Client: A phenylalanine sits in a loop at the site I want to cover. My target is a UBC core domain-containing protein from sordariomyceta.

Its sequence is: MTKHLQRRLLRDITELQQEPYPSVSLHTRDDDLRRACLVLRPEGWMPMHTTVIFVDRYPLVAPQIMMNTVVNHPNVIGSYICASVLNTFEGYTPSYTLKGIAIQMLSFFNS

My starting minibinder, 93 residues long, is: GAFERFLRDAYEALPEDNENIDEDELEERLEKLEESFEDAMEEIEKRFKRKIKRSSSKKEKKKLKKRYKRIAKNAKEYYKDVKKEIKEYFKNQ

The two are predicted to dock like this:
């Protein structure tokens, strides 16, 4: 894991731990910071459990976020979430932190 | 395409873990990245101009122009944030 990836992961994780956001929970592993469980609780839905994978090019490339909960939504196909904030080309920029992405995903499901 | 080359160039502009770069090398990397971004924007513009010219409907032309403007705005914002990330890494090396 590169130094800038490690620095960014620690910043993203620390941000959520020190400034928690309602309806967002992050569960990390001490032995592998490149993977995390992100739980989203959008209003009107059952809790959504996702797997976040921080790829080597993060934060230049959006993290992979996969849905582990069975969700009936036109833009969720199995584990795939079709959302612009997860697409490096269309809506993601390096200025998003994990917290920022989570907030956008809550908005995505609350609309 | 040119945008994929831009993404590769952006990734390669970041210093490696054991690499310290001076201000002159930072400027050279940012200049190369700017040229790569300008090439990507030119290619995107050309692609949309061809699509608009080939479109037979006024409604489709308007939709394509709106889509181009959105993509161009997103690309410019992405480019700005990539430069910020590279400069931040330079400050912290």
């Amino acid at each position: 894991m590169t130094k800038h990836l490690q620095r960014r992961l620690l910043r993203d994780i620390t941000e959520l731990q020190q400034e928690p956001y309602p309806s967002v929970s992050l569960h990390t592993r001490d032995d592998d910071l490149r993977r995390a469980c992100l739980v989203l609780r959008p209003e009107g839905w059952m809790p959504m459990h996702t797997t976040v994978i921080f790829v080597d090019r993060y934060p230049l490339v959006a993290p992979q976020i996969m849905m582990n909960t069975v969700v009936n939504h036109p833009n969720v196909i199995g584990s795939y979430i079709c959302a612009s904030v997860l697409n490096t080309f269309e809506g993601y920029t390096p200025s998003y932190t994990l917290k920022g992405i989570a907030i956008q995903m809550l908005s995505f499901f609350n609309s | 395409g040119a945008f994929e080359r831009f993404l590769r160039d952006a990734y390669e502009a970041l210093p490696e873990d054991n690499e310290n770069i001076d201000e002159d090398e930072l400027e050279e990397r940012l200049e190369k990245l700017e040229e790569s971004f300008e090439d990507a924007m030119e290619e995107i513009e050309k692609r949309f101009k061809r699509k608009i010219k080939r479109s037979s409907s006024k409604k489709e032309k308007k939709k394509l122009k709106k889509r181009y403007k959105r993509i161009a705005k997103n690309a410019k914002e992405y480019y700005k944030d990539v430069k910020k990330e590279i400069k931040e890494y330079f400050k912290n090396q």

How do they meet?

Consultant: All the structures and outcomes here are computed, not measured. The binder's helix 1 lies against the target's Phe89, Arg57 and Leu60, and the following loop reaches the target's N-terminus. Helix 3 runs past target residues including Thr93, Pro94, Pro59 and His4.

Client: Does K84E make it a worse binder?

Consultant: Yes, it is predicted to bind worse. The binder's Lys84, on helix 3, has no steady partner, and the mutant cannot be placed reliably, so contacts don't explain the cost of this charge reversal.

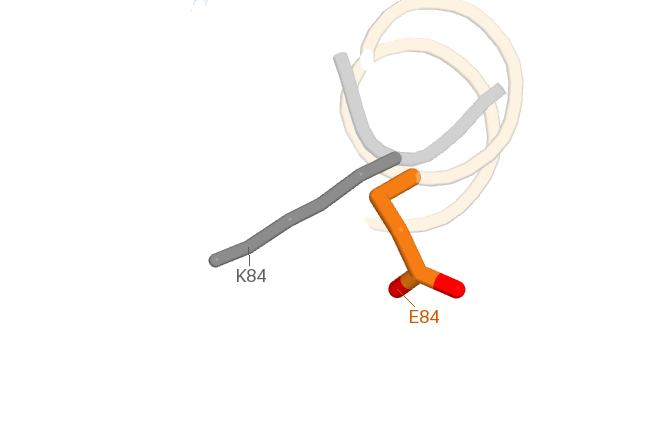
K84E is overlaid on the earlier pose, old side chain gray and new orange, with no target residue (otherwise blue) near enough to draw. The close-ups each come from a single predicted structure, whose polar contacts are dashed; only those that persist from model to model count as bonds in the text.

Client: What does E85D do to affinity?

Consultant: It lowers predicted affinity. Glu85, on the binder's helix 3, forms a salt bridge with target Arg8 and rests against Pro59. Aspartate keeps the charge but is one carbon shorter, perhaps too short to reach, and no dependable pose emerges.

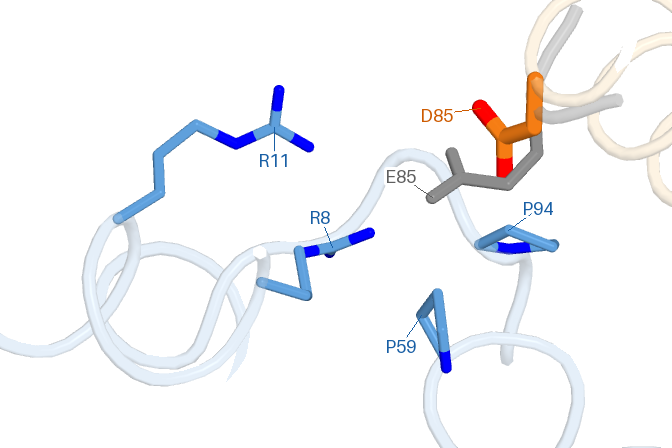
E85D is overlaid on the earlier pose beside target Arg8, Arg11, Pro59 and Pro94.

Client: Does Y89R gain or lose affinity?

Consultant: It loses affinity in the model. The binder's Tyr89, late in helix 3, lies against target His4, while the mutant's placement is uncertain. A flexible, charged chain may substitute poorly for that ring.

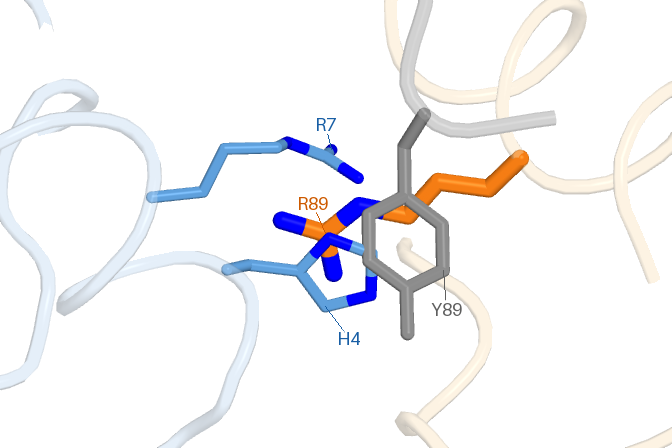
Y89R is shown with target His4 and Arg7.

Client: How does E43A/R67Q/Y89H affect binding strength?

Consultant: Computed binding strength decreases. Of the three original binder residues, only Tyr89 steadily touches the target, which makes its replacement the suspect. With no trustworthy pose, though, this mutant cannot assign blame.

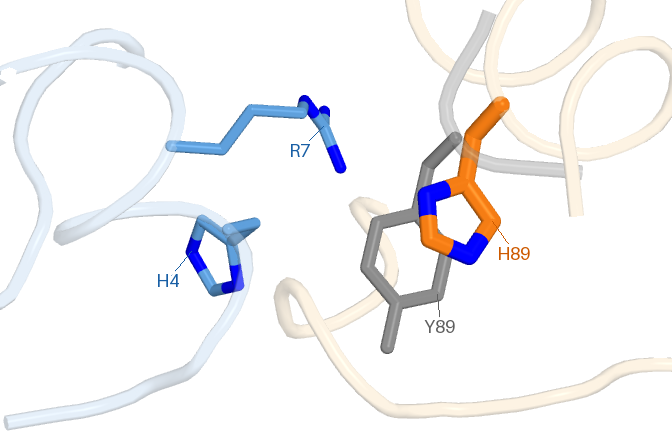
Y89H is overlaid on the earlier pose near target His4 and Arg7.

Client: I need something at least as good as the parent, still my starting design. Does E88F clear that bar?

Consultant: Yes, it is predicted to surpass it, and becomes the parent. On the binder's helix 3, Glu88 only grazes target Arg11, whereas phenylalanine settles against it, plausibly because aromatic faces suit arginine's flat, charged group. The backbone of binder Asn92 gains a hydrogen bond to target Arg7, while binder Asn74 loses one to target Glu90.

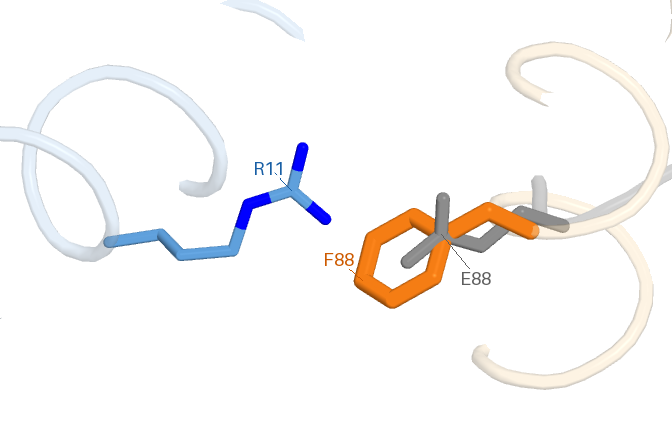
E88F is shown with target Arg11.

Client: Would E43A alone bind less well than this parent?

Consultant: No, it is expected to bind about as well, and isn't kept. Neither side chain at this helix 2 position steadily meets the target. Binder Leu14 loses contact with target Leu60, at no apparent cost.

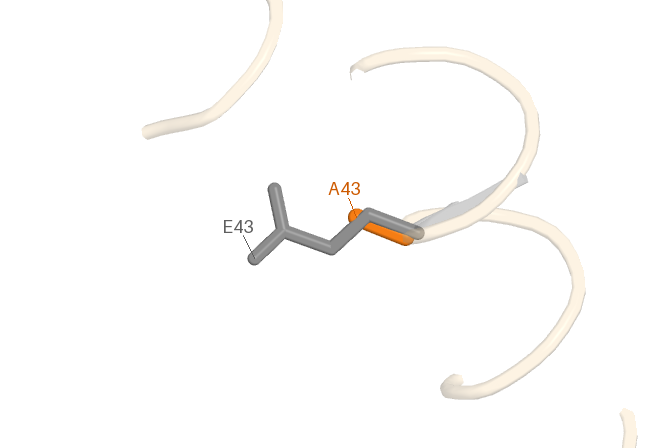
E43A is shown with no target residue close enough to draw.

Client: Is the binder worse after Y89H alone?

Consultant: Yes, far worse by prediction. In this parent, binder Tyr89 both leans on target His4 and hydrogen-bonds to its backbone. Histidine yields no reliable pose, suggesting that its smaller ring cannot do both jobs.

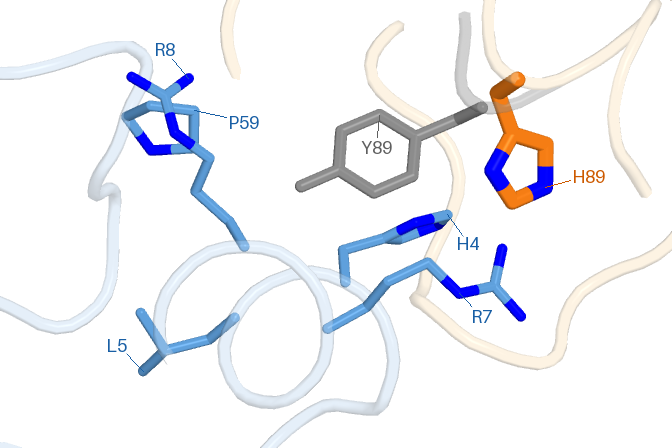
Y89H is overlaid on the earlier pose among target His4, Leu5, Arg7, Arg8 and Pro59.

Client: Tell me what R8E does to affinity.

Consultant: It raises predicted affinity and is carried forward. Position 8, on the binder's helix 1, only brushes target Arg57 before and after. Direct contacts explain little, but swapping a positive charge for a negative one near arginine may turn repulsion into attraction.

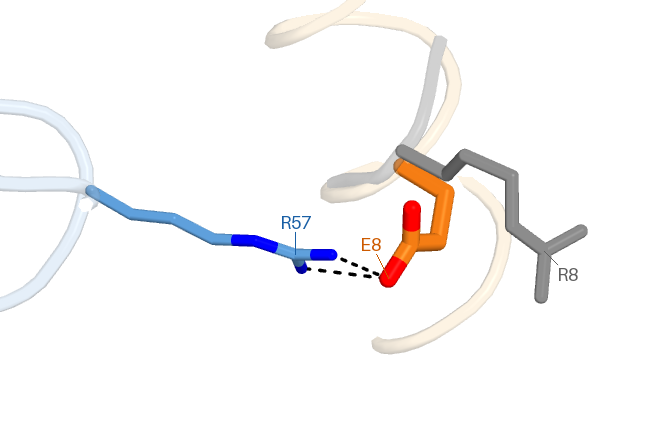
R8E is shown with target Arg57.

Client: Does A10V/E16H/E85L gain or lose against the parent?

Consultant: It loses a great deal of modelled affinity. The binder's Ala10 and Glu16 scarcely reach target Leu60 and His4, respectively, while its Glu85 pairs with target Arg8. Removing that salt bridge could be responsible, but the replacements come together and leave the pose unresolved.

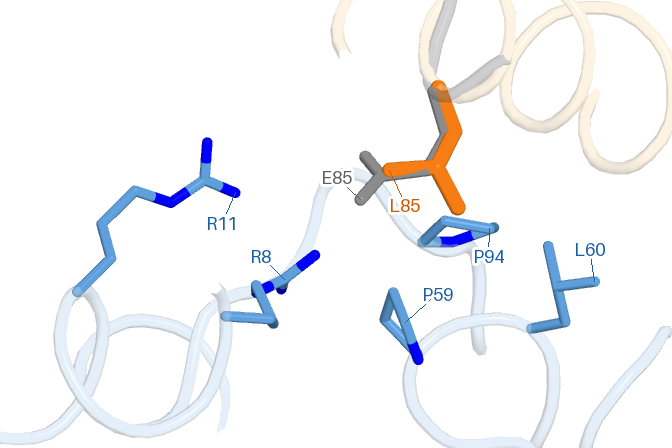
E85L is overlaid on the earlier pose near target Arg8, Arg11, Pro59, Leu60 and Pro94.

Client: What is the impact of N74Q?

Consultant: Predicted binding strength drops sharply. Asn74, on the binder's helix 3, sits against target Glu90. Glutamine carries the same amide one carbon farther out, which may fit badly, though there is no credible pose to check.

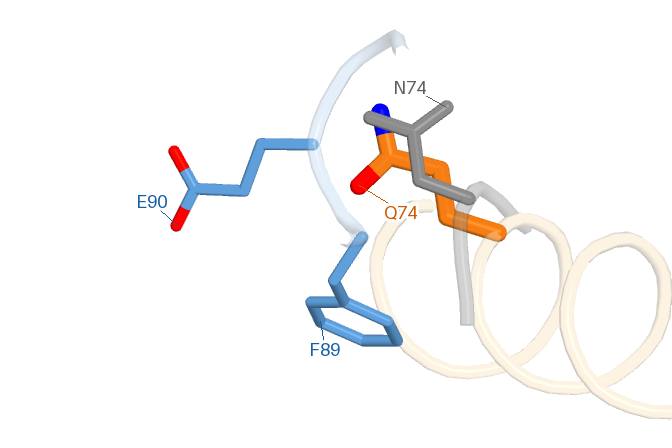
N74Q is shown with target Phe89 and Glu90.

Client: Does N74H at least match the parent?

Consultant: Yes, it surpasses it in the predictions and is kept. The binder's His74 hydrogen-bonds to the backbone of target Thr88, Glu90 and Tyr92, and nestles along Phe89 through Tyr92. Since glutamine fares poorly, the likely advantage is a rigid polar ring rather than extra size. Target Phe89 also trades contact with binder Tyr78 for binder Glu4.

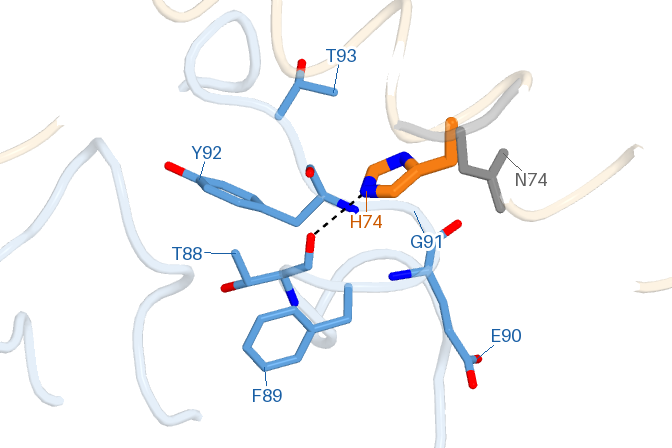
N74H is shown with target Thr88 through Thr93.

Client: Would Y78I bind less well?

Consultant: Yes, it is expected to bind much less well. Tyr78, on the binder's helix 3, hydrogen-bonds to the backbone of target Leu60 and covers Thr88, Thr93 and Pro94. Isoleucine cannot make that bond, and its branched, greasy shape may suit the spot poorly. Its placement remains uncertain.

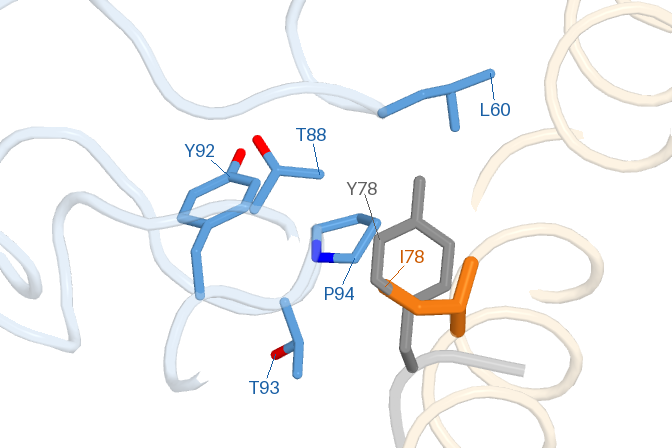
Y78I is shown with target Leu60, Thr88, Tyr92, Thr93 and Pro94.

Client: Is the binder worse after R70A/Y78S/F88H?

Consultant: No, it is predicted to bind better, and all three helix 3 replacements enter the parent. Binder position 70 has no steady contact either way. Ser78 gives up tyrosine's hydrogen bond and only skims target Thr93 and Pro94. Binder Phe88, by now against target Arg7, becomes a histidine that touches and hydrogen-bonds to target Arg11. The binder's Tyr11 and Leu14 also pick up target His4. No single replacement earns the credit, but Tyr78 is evidently dispensable in this combination.

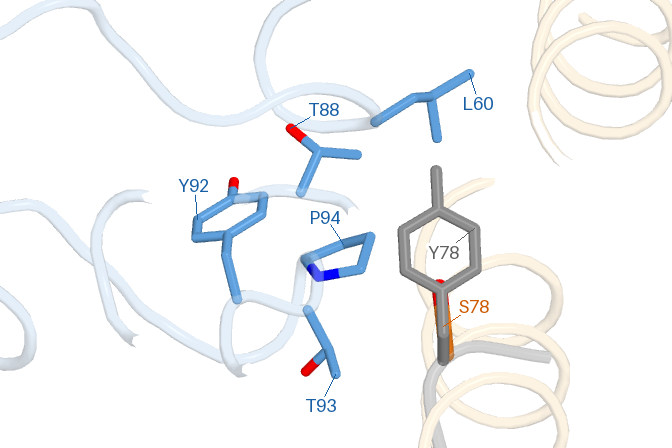
Y78S is shown with target Leu60, Thr88, Tyr92, Thr93 and Pro94.

Client: What does L7K do to affinity?

Consultant: It lowers computed affinity greatly. Leu7, on the binder's helix 1, lightly touches target Leu60, Val61, Thr88 and Phe89. Lysine gives no convincing pose, possibly because it brings a charge into mostly nonpolar surroundings.

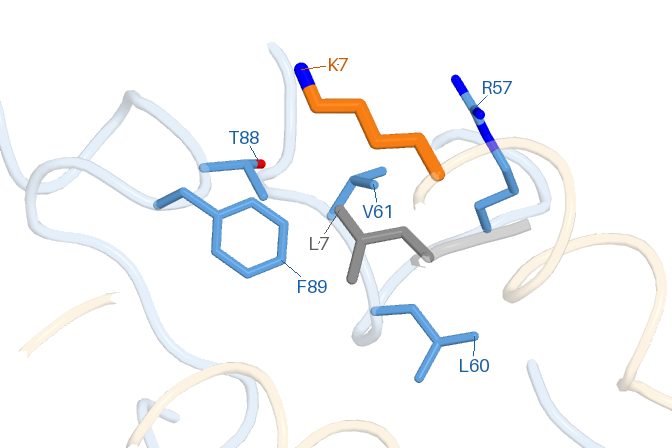
L7K is shown with target Arg57, Leu60, Val61, Thr88 and Phe89.

Client: Does E85L by itself gain or lose affinity?

Consultant: It loses predicted affinity. The binder's Glu85 here forms salt bridges with target Arg8 and Arg11. Leucine keeps the contact with target Pro59 and adds Leu60, but that apparently doesn't repay the lost charge pairing. Binder Tyr11 and Leu14 also let go of target His4.

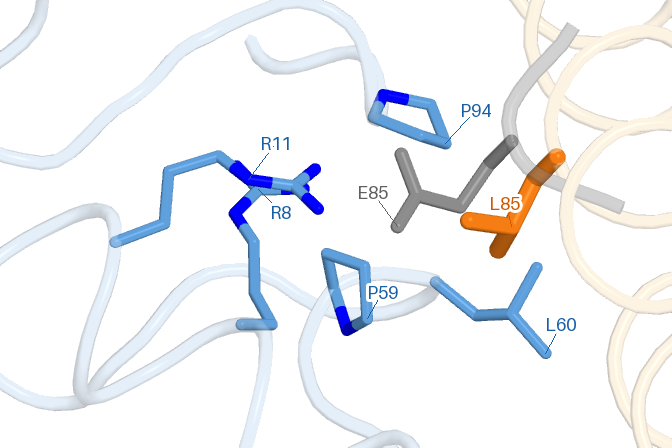
E85L is shown with target Arg8, Arg11, Pro59, Leu60 and Pro94.

Client: How does D17G affect binding strength?

Consultant: Modelled strength falls steeply. Asp17, in the binder's loop, lies against target Thr2 and Lys3 and hydrogen-bonds with the latter. Glycine hardly reaches Lys3, and may also loosen the loop.

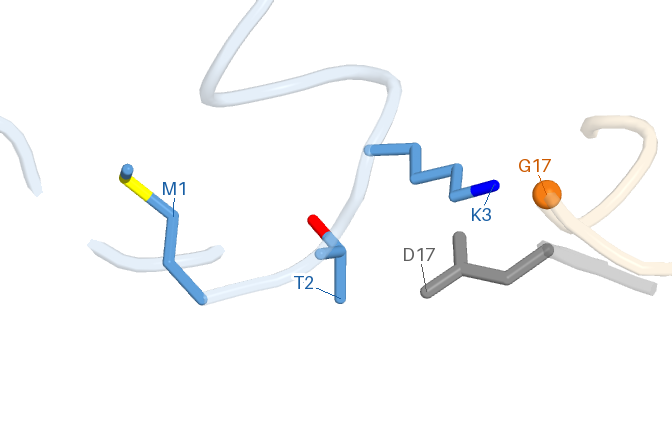
D17G is shown with target Met1, Thr2 and Lys3.

Client: Does D81W clear the bar the parent sets?

Consultant: Yes, it is predicted to exceed it, and becomes the parent. Asp81, on the binder's helix 3, hydrogen-bonds to target Thr93 and Ser95. Tryptophan instead lies on target Pro59, and the pose shifts. Binder Pro15 and Asn18 gain hydrogen bonds to target His4 and Lys3, respectively, while some other contacts go. Aromatic rings pair well with proline, though the shift itself may contribute.

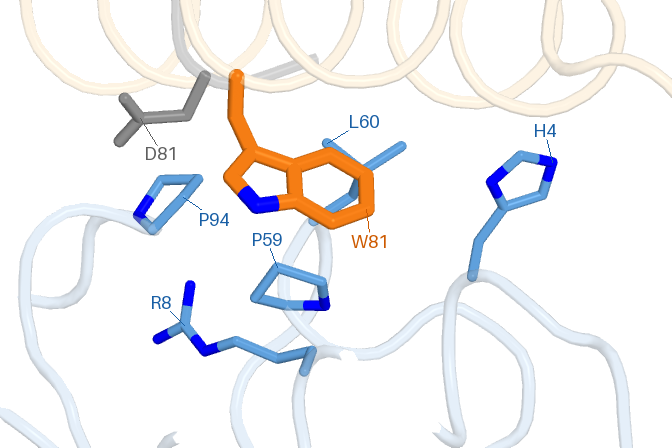
D81W is shown with the old binder overlaid on the new pose, near target His4, Arg8, Pro59, Leu60 and Pro94.

Client: Would W81F bind less well?

Consultant: Yes, less well by prediction. Phenylalanine still meets target Pro59, but binder Ile71 loses target Phe89, and binder Glu85 no longer rests on target His4. The larger ring may support the shifted pose better.

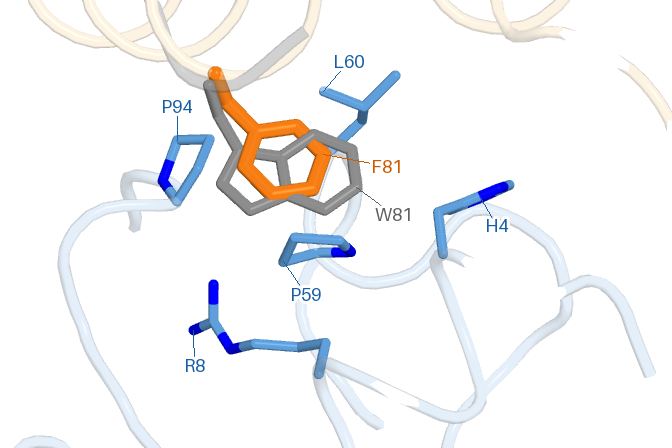
W81F is shown with target His4, Arg8, Pro59, Leu60 and Pro94.

Client: Is the binder worse after L14M?

Consultant: Yes, it is computed to bind worse. Both side chains touch target His4 from the binder's loop, so the local contact doesn't explain it. Farther off, binder His88 gains a hydrogen bond to target Arg7, but binder Ile71 again loses target Phe89, which may matter more.

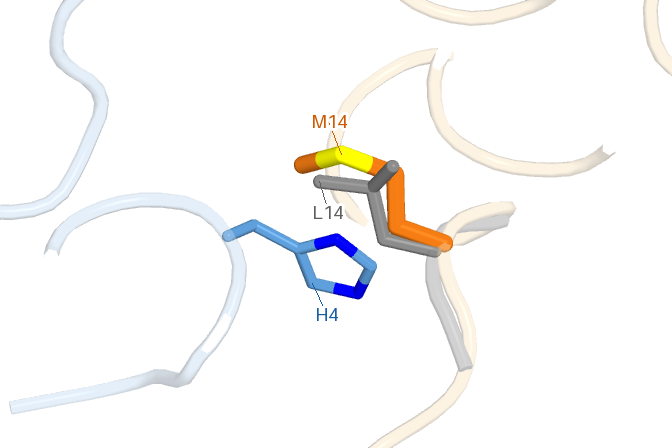
L14M is shown with target His4.

Client: Which design comes out best?

Consultant: The one carrying R8E/R70A/N74H/Y78S/D81W/E88H. It is predicted to bind far better than the start, with a confidently modelled interface.

Its sequence is: GAFERFLEDAYEALPEDNENIDEDELEERLEKLEESFEDAMEEIEKRFKRKIKRSSSKKEKKKLKKRYKAIAKHAKESYKWVKKEIKHYFKNQ

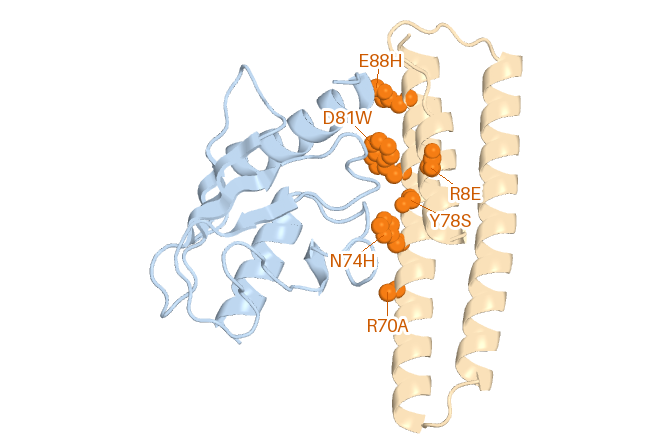
The whole final complex shows the target in pale blue and the binder in pale orange, with side chains that differ from the start as orange spheres.

Client: So what does this target want from a binder?

Consultant: Along the binder's helix 3, the predictions favor histidine at 74 to bond with the target's loop backbone, tryptophan at 81 over target Pro59, and tyrosine at 89 against target His4. They favor glutamate at 85, which finally pairs with target Arg7 and His4, and a ring at 88 beside the target's arginines.

Elsewhere on the binder, they favor glutamate at 8, which ends up in a salt bridge with target Arg57, leucine at 14 against target His4, and aspartate at 17 against target Thr2 and Lys3. The binder's Phe3, Tyr11, Ile71 and Val82 cover the target's hydrophobic Phe89 and Leu60, though no mutant tests them.

They disfavor lysine at binder position 7, glycine at 17, glutamine at 74 and glutamate at 84, along with shrinking Trp81, shortening or neutralizing Glu85, or trading Tyr89 for histidine or arginine. At 78 they disfavor isoleucine, while serine is supported only in combination.